Engineer: Which surface of integration host factor subunit beta does this minibinder cover?

Analyst: A broad, largely hydrophobic face formed by the target's first two helices, neighbouring strands and last helix, with charged residues around the rim. All structures and binding outcomes here are computed, and none has been measured.

Engineer: The target sequence is: MIRSELIQKISEENPHLFQRDVERIVNTVFEEIIDAMARGDRVELRGFGAFSVKKRDARQGRNPRTGETVSVDEKHVPFFKTGKLLRERLNGLDE

The starting binder is: SEELEEDIEALIDRAIKKLGIPPEKELKRKLRSGLLEIFSPVIDNPSTEGIDKFAQTIIELDPEIGEDLREAMIEEFQ

Predicted structure:
């Protein structure tokens, strides 16, 4: 199920709610995760994983279209670590 | 898992409070169940395909953070 399908389903099942309000709730849930990463904070969903950031050092890269060398400045980027349950499924899937 | 459901419900509660929308038990139950289904592609099949489906939600809301998160998740599951 994707976000738009969820919003539509909940709106149809709850006709006393405006679809805009359902959409705002769903979006706000994910925006909390996004905003935490933008602030350098951490959000953990136990059994799934943790959303955080790590520092990416300045480096040289290449534009794959042109072959030009480009400088990539130091920045903070999203980081994800699996939780216990998801890690156990990942290990079982490989076996 | 019960822990994942609890943490998702905590996010729902925070969103409802932030938006000033009256909390309703049945609405919260449906949101919790539906949001679990957004995480399910990664849980059911922890692969590039499952990660892409989940990350699409984040990309739609913030393309730069969403694409970087997708890459970070792929790296974690390798």

Each step edits the incumbent, the best design so far. The first is V42->T, where the binder's second helix rests against target F48. Is that a predicted gain, loss or neutral for binding?

Analyst: Neutral. Threonine still meets F48, probably because its branched shape resembles valine's.

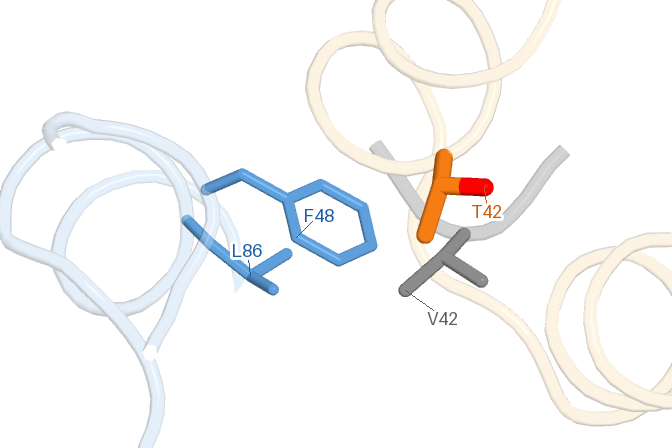
V42->T beside target F48 and L86, with the old side chain gray, the new one orange and target residues blue. The close-ups each come from a single predicted structure, whose polar contacts are dashed; only those that persist from model to model count as bonds in the text.

Engineer: L4->V, in the binder's first helix. The leucine touches target L45 and F48, and its backbone hydrogen-bonds to R46. Is the predicted binder stronger or weaker?

Analyst: Neither. Valine touches target G47 and F48 and keeps the backbone bond, which needs no particular side chain.

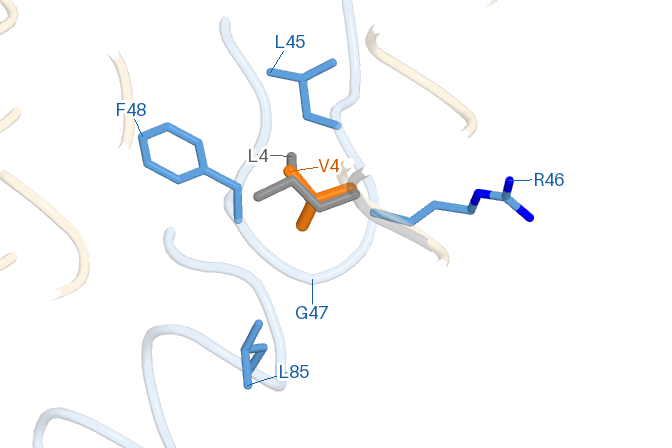
L4->V near target L45, R46, G47 and F48.

Engineer: K53->R, in the third helix, where the lysine has no lasting target contact. Which way does predicted affinity move?

Analyst: Upward, so this becomes the incumbent. Arginine only grazes target I2. Binder E37 gains a salt bridge to target K9, but that also appears with the neutral V42->T, so the contacts leave the gain unexplained.

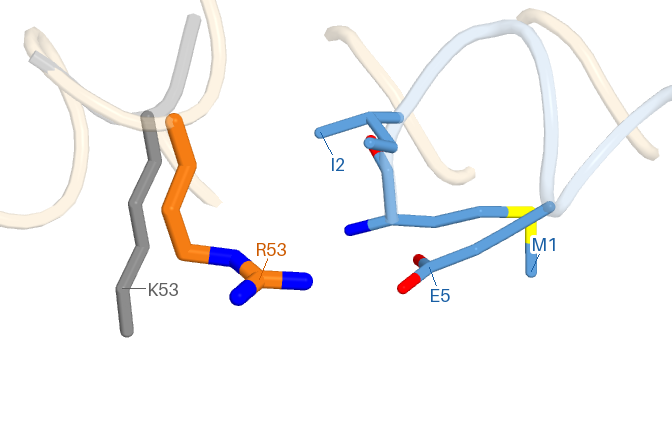
K53->R near target M1, I2 and E5.

Engineer: I43->S + L69->Y. The isoleucine lies against target F48, L85 and L86, and the fourth-helix leucine against M37, F51 and P78. Would swapping improve our predicted hit?

Analyst: No, it is a large setback. Serine retains only F48, while tyrosine trades M37 for F80. Both bring a hydroxyl into hydrophobic surroundings, and serine also removes bulk, so either could be responsible.

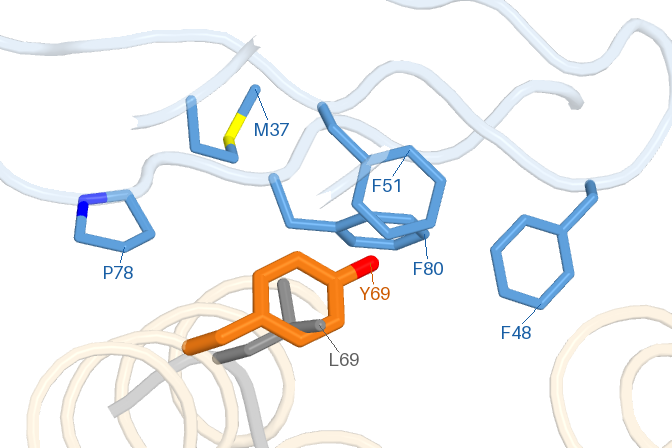
L69->Y among target M37, F51, P78 and F80.

Engineer: L4->Q + D7->E + E24->D + L61->V. Binder L4 now only skims target L45, R46 and F48. D7 touches L45 and holds R46 by a salt bridge and a backbone hydrogen bond. E24 brushes target L17, and L61 touches R3, F30 and I34. Any predicted benefit?

Analyst: None, it is a liability. Glutamine bonds to target G47's backbone and D24 changes little, but E7 loses both polar links to R46, and valine keeps only I34. Glutamate may be too long for aspartate's geometry, though no edit is isolated.

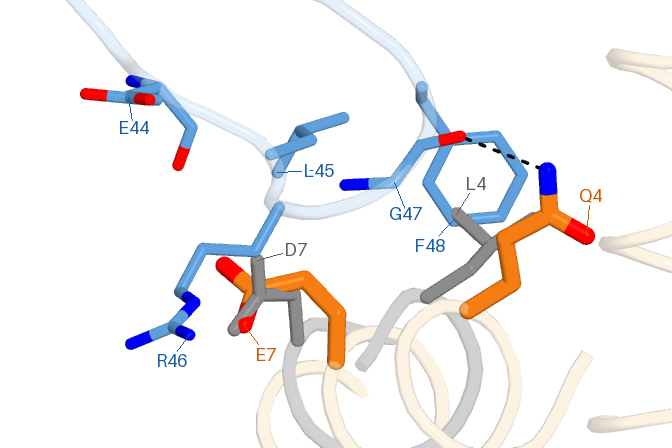
D7->E and L4->Q along target L45, R46, G47 and F48.

Engineer: I21->F + L31->M. The binder's loop isoleucine touches target D21 and I25, and its second-helix leucine touches I25. Briefly, the predicted effect on binding?

Analyst: Essentially none. Phenylalanine keeps the same partners and methionine also reaches target I10. This patch seems to accept different sizable hydrophobic groups.

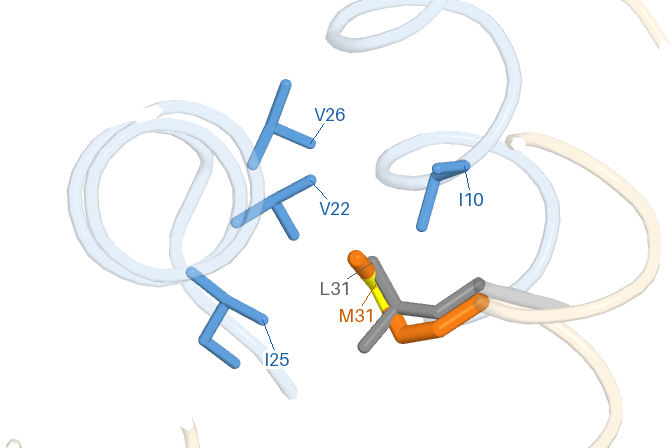
L31->M near target I10, V22, I25 and V26.

Engineer: D44->W + E76->T. Binder D44 forms a salt bridge with target R89. E76 lies along F80, K81 and T82, with salt bridges to K81 and R87 and hydrogen bonds to T82 and R87. Predicted gain, loss or neutral?

Analyst: Neutral. Threonine keeps only F80, now bonding to its backbone. Tryptophan covers target F48 and L86 and makes a backbone bond to R89. The new burial may offset the lost salt bridges, or those may contribute little.

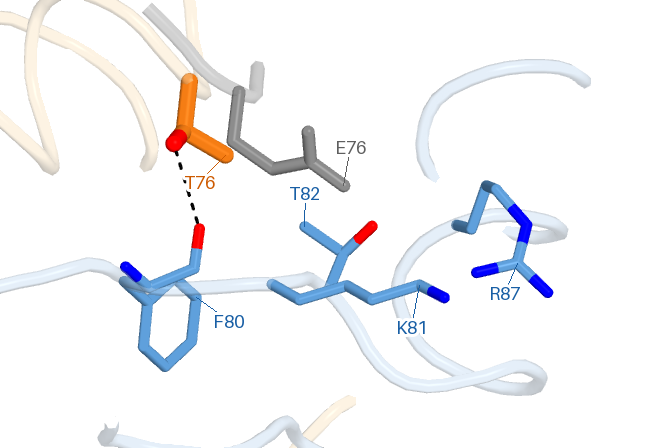
E76->T beside target F80, K81, T82 and R87.

Engineer: D7->W + L35->F. Binder D7 holds target R46, and L35, in the second helix, nestles among L6, V29 and F30. Stronger or weaker in the prediction?

Analyst: Weaker. Phenylalanine adds target V26, but tryptophan touches only L45, and binder E6 also loses its salt bridge to R46. Releasing that arginine is a plausible cause, although the ring at 35 could crowd its site.

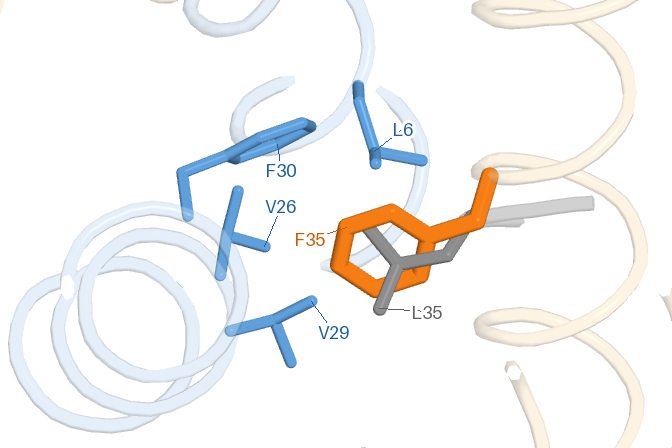
L35->F among target L6, V26, V29 and F30.

Engineer: K30->R, where the second-helix lysine leans on target N14. Where does predicted affinity go?

Analyst: It stays put. Arginine adds a salt bridge to target E13 and a hydrogen bond to N14. Such bonds at the rim compete with water, which may limit their value.

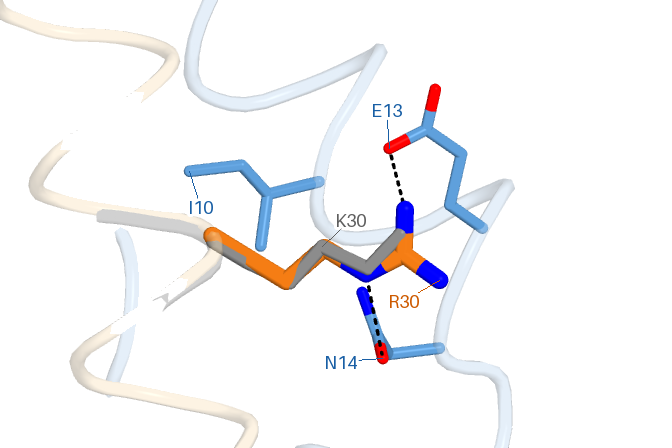
K30->R near target I10, E13 and N14.

Engineer: L61->K, replacing the third-helix leucine against target R3, F30 and I34. Would that swap improve the predicted hit?

Analyst: No, it is a lateral change. Lysine keeps I34, leaves F30 and forms a salt bridge with target E31, but sits near the positive R3. Attraction and repulsion may roughly cancel.

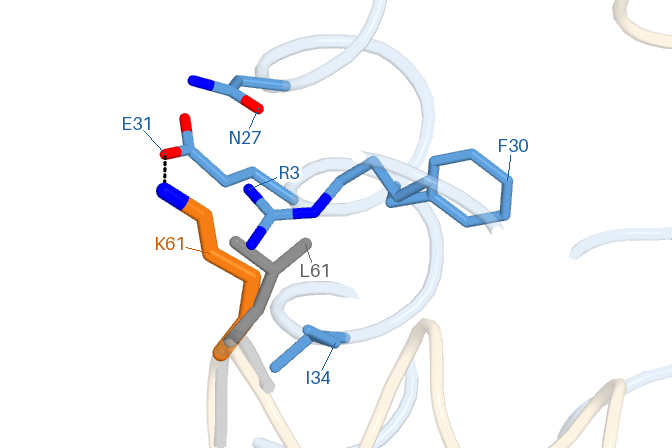
L61->K among target R3, F30, E31 and I34.

Engineer: D62->F + F77->W. The loop aspartate touches target I34, and the fourth-helix phenylalanine touches T82, L86 and L90. Any predicted binding benefit?

Analyst: None, the pair is a liability. F62 adds target E31, and tryptophan exchanges L90 for F80. Binder I43 and P46 also lose contacts on the target's last helix, so the larger ring may disturb that fit, though D62->F could equally matter.

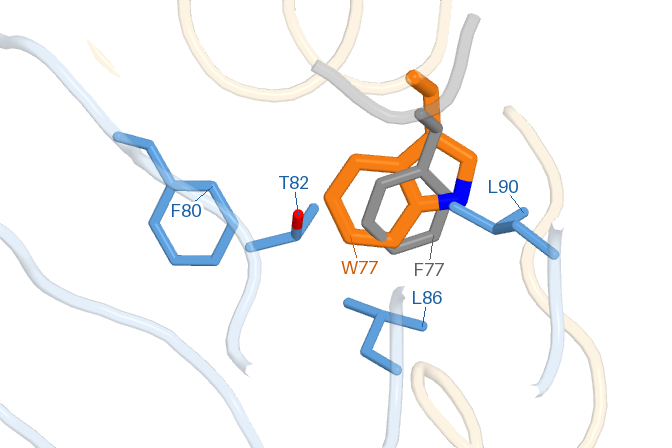
F77->W near target F80, T82, L86 and L90.

Engineer: I16->L + K30->R. The first-helix isoleucine touches target I25, and the lysine touches N14. Briefly, what is predicted for binding?

Analyst: It improves, giving a new incumbent. Leucine still touches I25, while arginine hydrogen-bonds to target N14 and the backbone of E13. Since K30->R alone is neutral, I16->L or the combination seems responsible, perhaps because leucine suits a helix better.

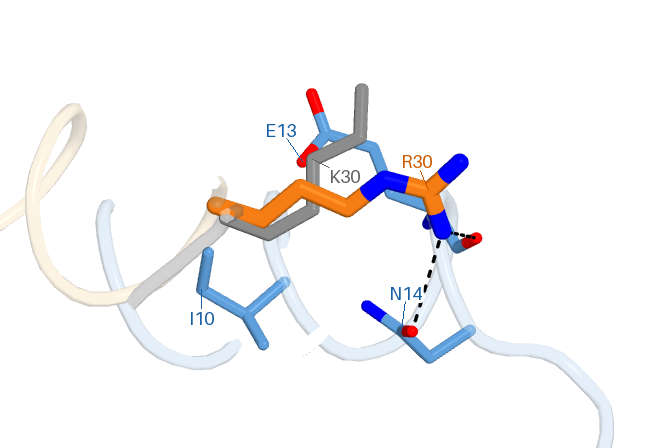
K30->R, made alongside I16->L, near target E13 and N14.

Engineer: I21->E + L31->V. Both binder residues touch target I25, and L31 also reaches I10. How is this predicted: gain, loss or neutral?

Analyst: Loss. Glutamate finds no stable partner, and valine trades target I10 for V26. Binder R30 also loses target E13. The shorter valine may underfill the site, or the new charge may sit badly near target D21.

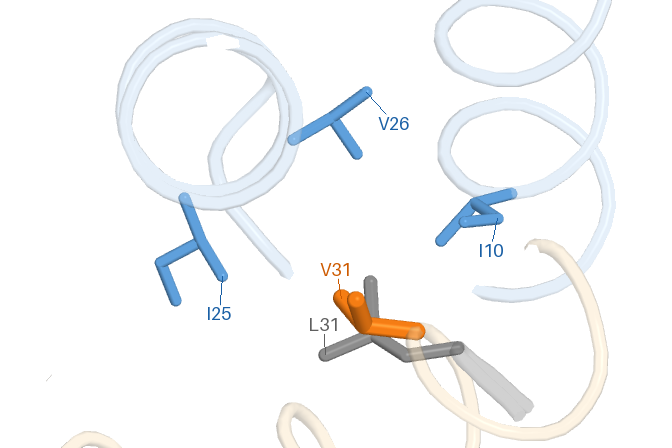
L31->V near target I10, I25 and V26.

Engineer: D7->A + R14->I + I43->A + P46->R. Binder D7 and R14 form salt bridges with target R46 and E32, respectively. I43 covers target F48, L85 and L86, and the loop proline meets L86, R89, L90 and L93. A stronger predicted binder, or a weaker one?

Analyst: A weaker one. A7 keeps only target L45, I14 touches E32 without charge pairing, and the residues at 43 and 46 lose steady contact altogether. Both polar anchoring and hydrophobic cover shrink, so the cost cannot be assigned.

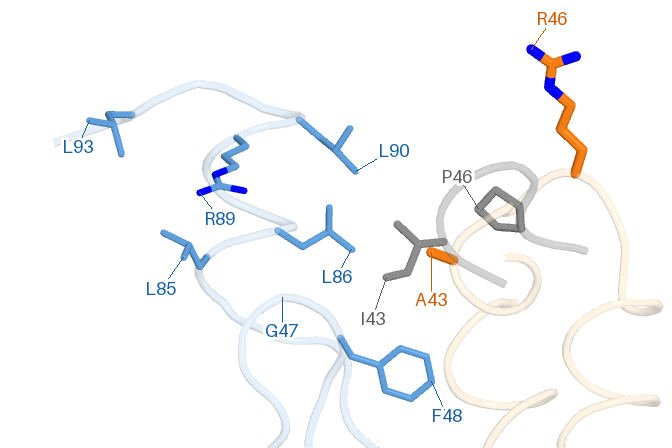
I43->A and P46->R near target F48, L85, L86, R89 and L90.

Engineer: I38->W + P46->W. The second-helix isoleucine sits on target L6 and F30, and the proline on the target's last helix. Which direction does predicted affinity take?

Analyst: Downward. W38 adds a hydrogen bond to target M1's backbone, and W46 shifts onto F80, T82, L86 and L90. Binder F39 loses target F30, and F77 loses T82, suggesting that the bulky rings displace their neighbours.

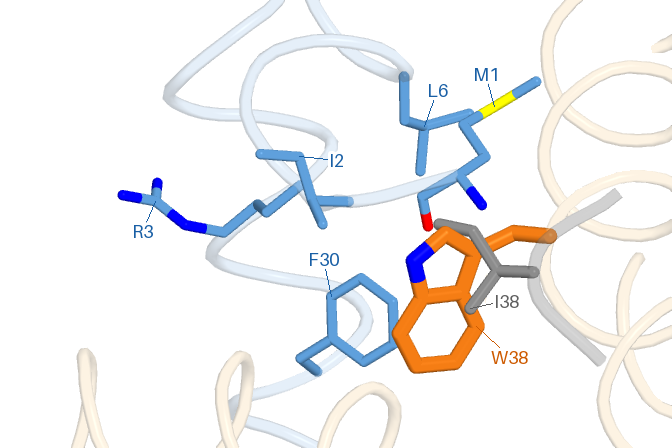
I38->W near target M1, L6 and F30.

Engineer: D13->N, at a first-helix position with no regular target contact. Would swapping improve our predicted hit?

Analyst: No, the move is lateral. Asparagine makes no steady contact either, which likely explains it.

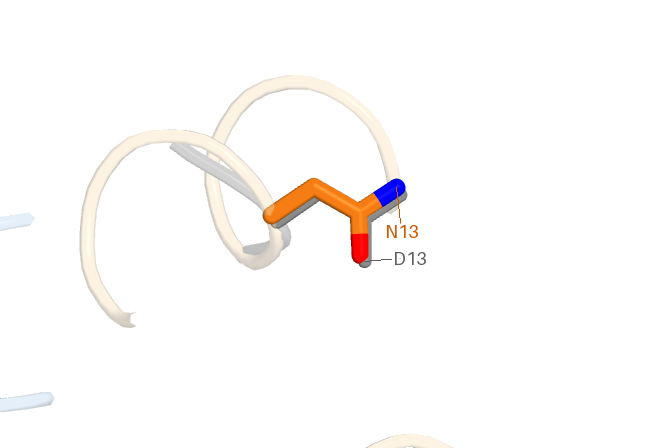
D13->N, with no target residue close enough to draw.

Engineer: D13->N + I21->T + S40->L + T48->E. Among these binder residues only I21 consistently touches the target, at I25. Any binding benefit?

Analyst: Yes, a predicted benefit, and this becomes the incumbent. Threonine just brushes I25 and the others stay clear. Elsewhere, binder K18 gains a salt bridge to target D35, and R14 and L19 settle against E32 and T28. D13->N alone is neutral, and the contacts do not reveal which edit helps.

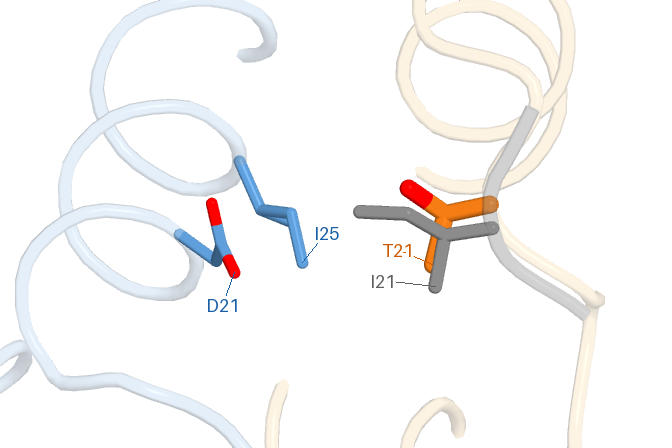
I21->T near target D21 and I25.

Engineer: Which design is best overall?

Analyst: That one, carrying D13->N + I16->L + I21->T + K30->R + S40->L + T48->E + K53->R. It is predicted to bind far better than the start, with a confidently modelled interface: SEELEEDIEALINRALKKLGTPPEKELKRRLRSGLLEIFLPVIDNPSEEGIDRFAQTIIELDPEIGEDLREAMIEEFQ

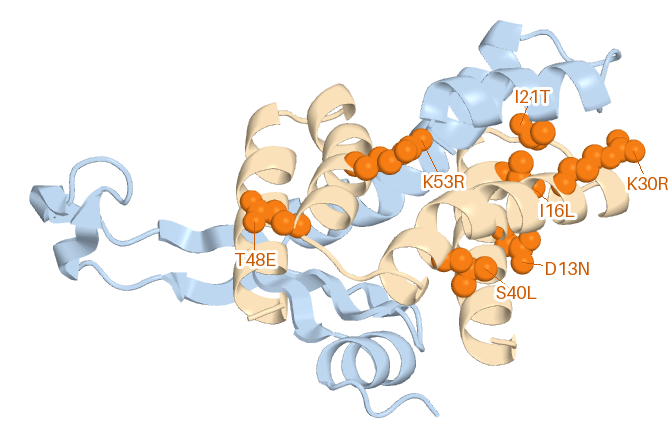
The final complex, with the target pale blue, the binder pale orange and side chains that differ from the start as orange spheres.

Engineer: So what does this target want from a binder?

Analyst: The predictions favor keeping a fitted hydrophobic core. Binder L31, L35, I38 and F39 cover target L6, I10, V29, F30 and L45. I43, P46 and F77 meet the target's last helix, while F54, I58 and L69 cover F51, I34 and M37.

Around that core, they favor aspartate at binder position 7 to hold target R46. Every replacement loses that grip and fares worse, though always alongside other edits. The improving designs carry arginine at 53 and then leucine at 16 with arginine at 30, all leaving the core residues unchanged. Positions 4, 42 and 61 tolerate some variation.

The predictions discourage combinations that shrink I43 or L31, or put larger aromatic rings at 35, 38, 46, 69 or 77. Extra salt bridges at the rim do not by themselves ensure better predicted binding.